Biochemist: The target is a Post-SET domain-containing protein from an Actinomycetes bacterium: MIERKTVGNQVVVDERSARLAANEAVFRAGNELIGKATRGLSDRTEFLCECGDPHCFRRVELSAEEYEAVRSHPARFLVVPGHEDLTAGEVVVEERGQWTVVEKRGGEREIVERSNPRAS

The starting nanobody, numbered sequentially, is: DVQLVESGGGSVQAGGSLRLSCAASGRTSDILLMAWFRQAPGKEREFVVAIDVSDGSTSYADSVKGRFTISVDNAKDTVYLQMNSLKPEDTAVYYCAALALYPETLSGFFYWGLGTQVTVSS

The two are predicted to dock like this:
Amino acid sequence: MIERKTVGNQVVVDERSARLAANEAVFRAGNELIGKATRGLSDRTEFLCECGDPHCFRRVELSAEEYEAVRSHPARFLVVPGHEDLTAGEVVVEERGQWTVVEKRGGEREIVERSNPRAS
Amino acid sequence: DVQLVESGGGSVQAGGSLRLSCAASGRTSDILLMAWFRQAPGKEREFVVAIDVSDGSTSYADSVKGRFTISVDNAKDTVYLQMNSLKPEDTAVYYCAALALYPETLSGFFYWGLGTQVTVSS
Repeated sequence: MIERKTVGNQVVVDERSARLAANEAVFRAGNELIGKATRGLSDRTEFLCECGDPHCFRRVELSAEEYEAVRSHPARFLVVPGHEDLTAGEVVVEERGQWTVVEKRGGEREIVERSNPRAS
Repeated sequence: DVQLVESGGGSVQAGGSLRLSCAASGRTSDILLMAWFRQAPGKEREFVVAIDVSDGSTSYADSVKGRFTISVDNAKDTVYLQMNSLKPEDTAVYYCAALALYPETLSGFFYWGLGTQVTVSS
């Protein structure tokens, strides 16, 4: 189990969890580009699994509306079922059979919110 | 398919500089994003930097901000990583990565190079 520590009013994330969160954010950035490039061209698009494992080549098929629902929350990520990592400060918030949505809740949330391409 | 070949790795003393290159070949016009990752012995591969090939926007890992700079050539098929103020902690195999989106299938693919070794001595 990953230990969460608080320093003052801030949560500190261990090194492994921080690396995973940064990796997940890259796959999210990739999916943002895929979604932008495919908007209006197809009802369904294959997006990358956002589990953060650089050796994961799995993809998940979503409609544009389903993908936008995931992206509407700055700390949510989509993964292949079973690719969630509950030891890394995330919880399952949706299961759709073909994909799972997780949400970062600990200090990893700050990492992924800081790198959110839709933040402004 | 896209093939990626890294070069420019080597050994350098702490505080020194190296410049890595990653040449893409194949269906390079379909590349949306290029990135560098690194993997130190006994650790998982970690993100270093990415660049959106269309508009040049970049994202850097906190551990390299201010020291590393990514750039692309005019043809958008070669990326460079200028690494300054190198530290022993930067020792790793550096991997180039690219995301391509193929218009005929609307499918995205993430490609990896074979890596280039960077060694920083204290």

Structural biologist: Every structure and binding effect here is a computational prediction rather than a laboratory measurement.

Biochemist: Evaluate L32I, L99I and G108L together. The binder's Leu32, in CDR1, touches target Leu33. In CDR3, Leu99 meets target Gly30 and Ile34, while Gly108 grazes Ile34, Glu46, Leu48 and Arg59.

Structural biologist: A far worse binder, by prediction, with no reliable pose. No single edit can be blamed, and the start remains our working design.

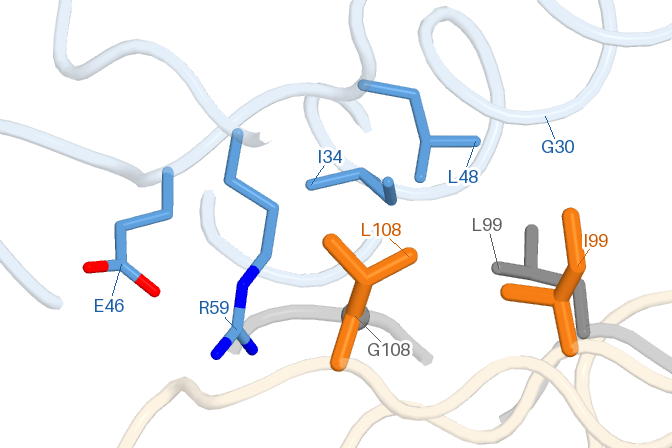
G108L and L99I near target Gly30, Ile34, Glu46, Leu48 and Arg59, with old side chains gray, new ones orange and target residues blue. Each close-up shows one of several predicted models, with close polar atoms joined by dashes; the text follows the consensus of the predictions, so the two can differ.

Biochemist: Would L32F alone, beside target Leu33, be worth keeping?

Structural biologist: No, predicted binding declines sharply and the placement becomes uncertain. An aromatic ring may fit poorly against that helix.

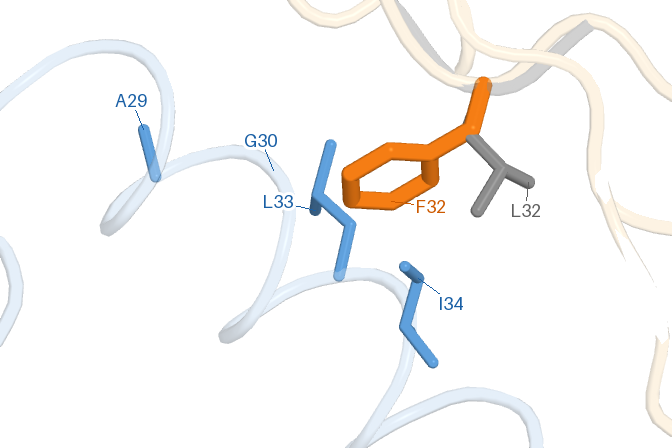
L32F overlaid on the earlier pose, near target Ala29, Gly30, Leu33 and Ile34.

Biochemist: Should L106G go into affinity maturation? This CDR3 leucine lies against target Thr38, Leu41 and Ser42.

Structural biologist: No; it seems to undermine modelled binding, leaving no dependable pose. Glycine probably gives up hydrophobic contact and loosens the loop.

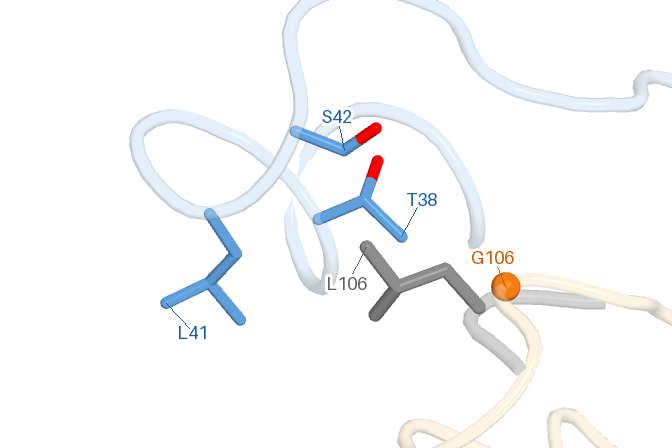
L106G near target Thr38, Leu41 and Ser42.

Biochemist: Evaluate V53L, in CDR2, where the valine makes no consistent target contact.

Structural biologist: A better binder, as computed, and our new working design. Leucine makes no consistent contact either, so the interface doesn't explain the gain.

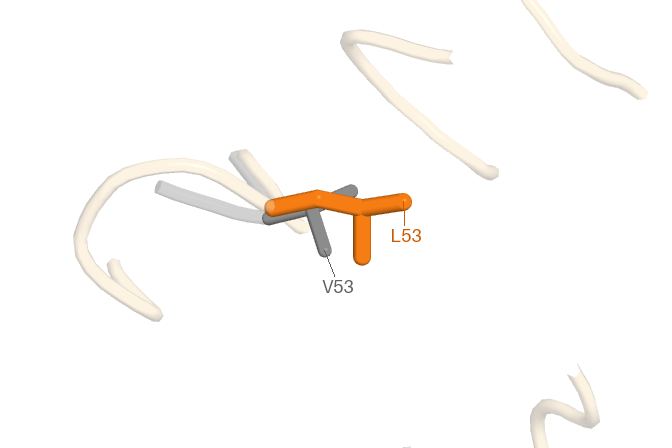
V53L, with no target residue close enough to draw.

Biochemist: Would L101I, S107A and F110D together be worth adopting? In CDR3, Leu101 touches target Ile34 and Thr38, Ser107 hydrogen-bonds to target Glu46, and Phe110 rests on target Phe27.

Structural biologist: No, expected binding drops steeply, and the variant has no convincing pose. Losing a hydroxyl or swapping an aromatic contact for a charge could hurt, but the effects aren't separable.

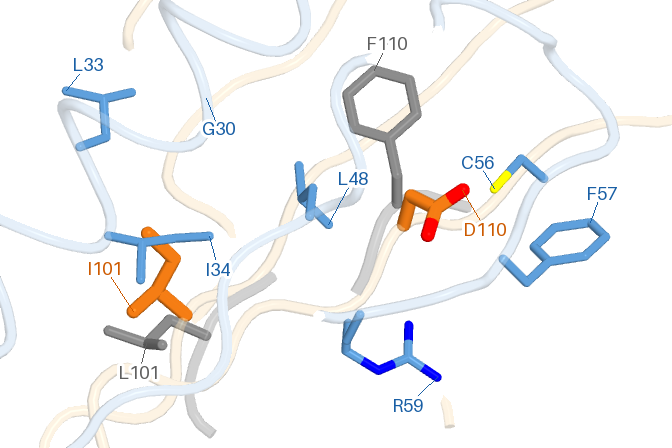
L101I and F110D overlaid on the earlier pose, near target Gly30, Leu33, Ile34, Leu48, Phe57 and Arg59.

Biochemist: Should L32F, D52N and S107H go forward together? The binder's Leu32 and CDR2 Asp52 both touch target Leu33, and Ser107 bonds to target Glu46.

Structural biologist: No; they seem to undermine predicted binding badly, and the pose is unresolved. L32F does that alone, so we learn little about the other two.

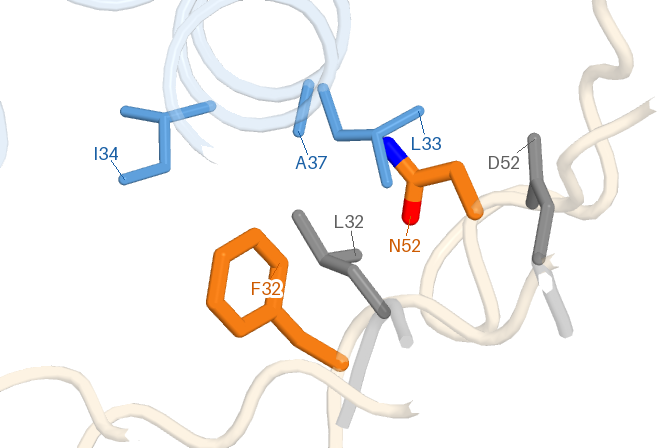
L32F and D52N near target Leu33, Ile34 and Ala37.

Biochemist: Evaluate S57D. This CDR2 serine has no regular partner on the target.

Structural biologist: A much worse binder in the prediction, without a trustworthy pose. The contacts offer no explanation.

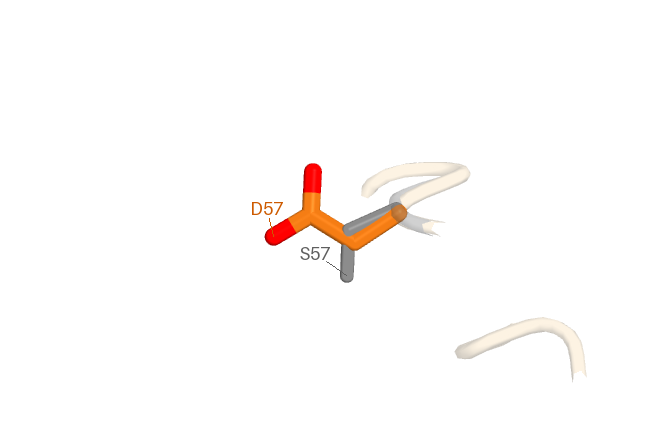
S57D overlaid on the earlier pose, with no target residue close enough to draw.

Biochemist: Would F109D be worth keeping? That CDR3 ring leans on target Arg59.

Structural biologist: No, computed binding falls a long way, and no clear pose emerges. Aspartate could in principle pair with arginine, but this spot seems to prefer a broad nonpolar surface.

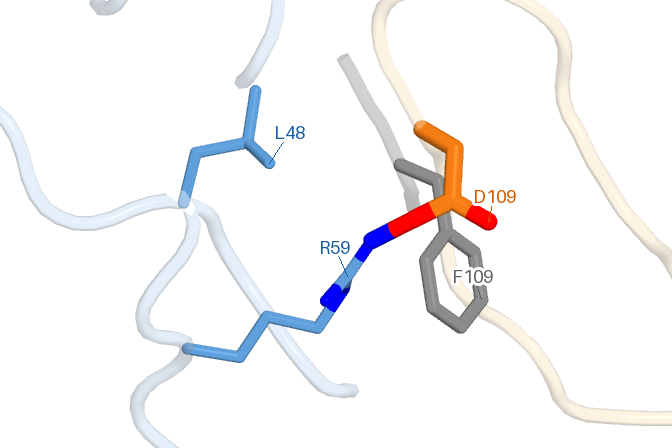
F109D near target Leu48 and Arg59.

Biochemist: Should L99A go into maturation? In the working design, Leu99 reaches target Gly30, Ile34 and Leu48.

Structural biologist: No; it seems to weaken modelled binding severely, leaving the placement in doubt. Target Gly30 has no side chain, and alanine is probably too short to fill the space above it.

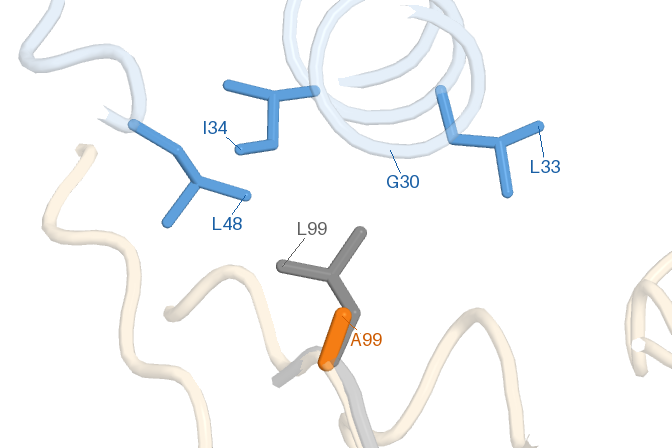
L99A overlaid on the earlier pose, near target Gly30, Leu33, Ile34 and Leu48.

Biochemist: Evaluate L101M, where the leucine sits against target Ile34 and Thr38.

Structural biologist: A worse binder, by prediction. Methionine touches the same residues, so contacts alone don't explain it; its greater flexibility may be a cost.

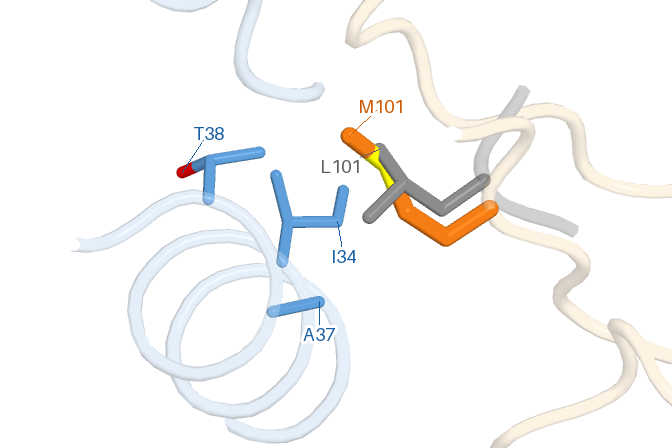
L101M near target Ile34, Ala37 and Thr38.

Biochemist: Would L33I be worth adopting? The binder's Leu33, in CDR1, meets the target's own Leu33.

Structural biologist: No, expected binding declines greatly, with no settled pose. Isoleucine is equally hydrophobic but branches nearer the backbone, which may spoil the fit or the loop's shape.

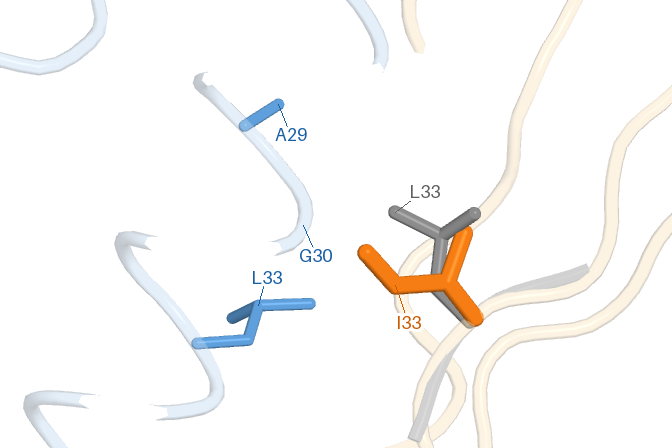
L33I overlaid on the earlier pose, near target Ala29, Gly30 and Leu33.

Biochemist: Should F109L go in, replacing the ring against target Arg59?

Structural biologist: No; it seems to reduce predicted binding, though less than aspartate does. Leucine still touches Arg59, but presumably lacks the flat aromatic face that suits arginine.

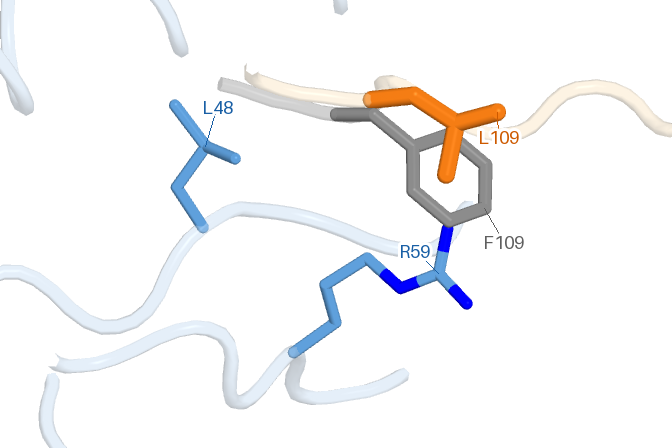
F109L near target Leu48 and Arg59.

Biochemist: Evaluate L32R, again at the leucine touching target Leu33.

Structural biologist: A far worse binder, as modelled, with no credible pose. With phenylalanine also faring badly, this position seems to need a nonpolar side chain of modest size.

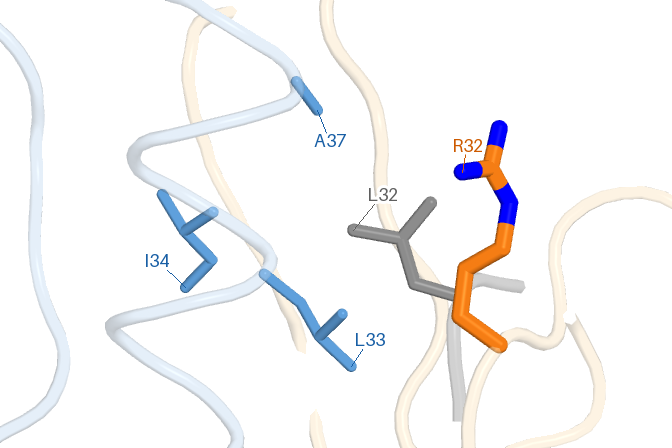
L32R near target Leu33, Ile34 and Ala37.

Biochemist: Would S57D, P103R and G108P together be worth keeping? Neither Ser57 nor CDR3's Pro103 consistently contacts the target, while Gly108 makes a backbone hydrogen bond to target Arg59.

Structural biologist: Yes, predicted binding improves, and all three enter the working design. Pro108 keeps that bond and nestles against target Ile34, Glu46, Leu48 and Arg59. Asp57 and Arg103 find no regular partners, and the binder's Glu46 loses its salt bridge to target Arg19. Proline's packing is a plausible cause, but isn't isolated. S57D fares very badly alone, so context evidently matters.

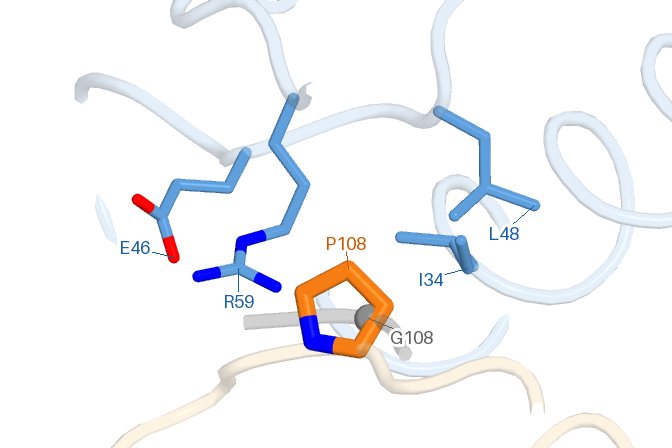
G108P near target Ile34, Glu46, Leu48 and Arg59.

Biochemist: Should P108W go into maturation? It replaces the proline against target Ile34, Glu46, Leu48 and Arg59.

Structural biologist: Yes; it seems to boost computed binding, so it carries forward. Tryptophan keeps those contacts and the backbone bond, adds target Phe47 and Phe57, and hydrogen-bonds to the backbone of target Glu46. Its large ring probably fills the space between helix and strands while its NH supplies the new bond. Elsewhere, binder Glu44 now touches target Arg19 and binder Phe110 reaches target Phe57, though binder Trp112 loses its hydrogen bond to target Pro54's backbone.

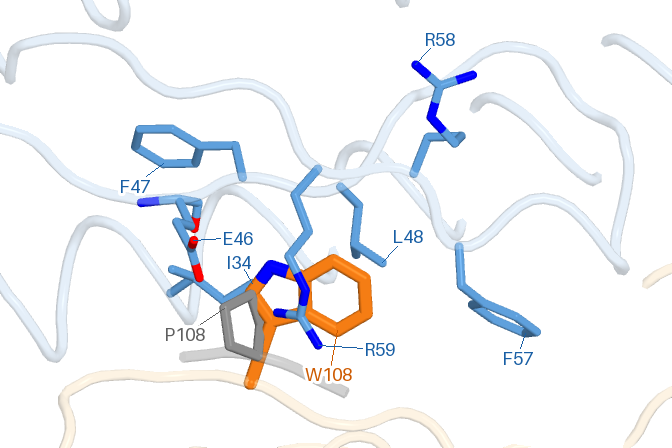
P108W near target Ile34, Glu46, Phe47, Leu48, Phe57, Arg58 and Arg59.

Biochemist: Which design comes out best overall?

Structural biologist: The one carrying V53L, S57D, P103R and G108W, predicted to bind far better than the start, in a confident pose: DVQLVESGGGSVQAGGSLRLSCAASGRTSDILLMAWFRQAPGKEREFVVAIDLSDGDTSYADSVKGRFTISVDNAKDTVYLQMNSLKPEDTAVYYCAALALYRETLSWFFYWGLGTQVTVSS

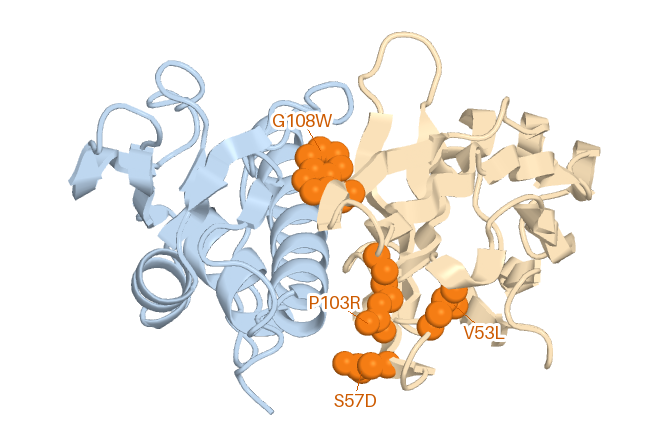
The final complex, with the target pale blue, the binder pale orange and side chains differing from the start as orange spheres.

Biochemist: So what does this target want from a binder?

Structural biologist: The predictions favor hydrophobic side chains of the right shape. Binder leucines at 32, 33, 99, 101 and 106 cover the target from Gly30 to Leu41. Position 108 favors tryptophan, combining broad packing with hydrogen bonding near target Leu48 and Arg59. Position 109 prefers phenylalanine to leucine or aspartate, although it has no consistent contact in the final model.

The binder's Phe110 and Trp112 cover target Phe27, Pro54 and Phe57. Framework Arg45 and Phe47 hold the helix around target Asn23, while binder Lys43 and Asp62 form salt bridges with target Glu15 and Arg114. None of these is varied alone.

The predictions argue against shrinking Leu99 or Leu106, putting a ring or positive charge at 32, or putting a negative charge at 109. Even conservative swaps, such as isoleucine at 33 or methionine at 101, are expected to cost binding.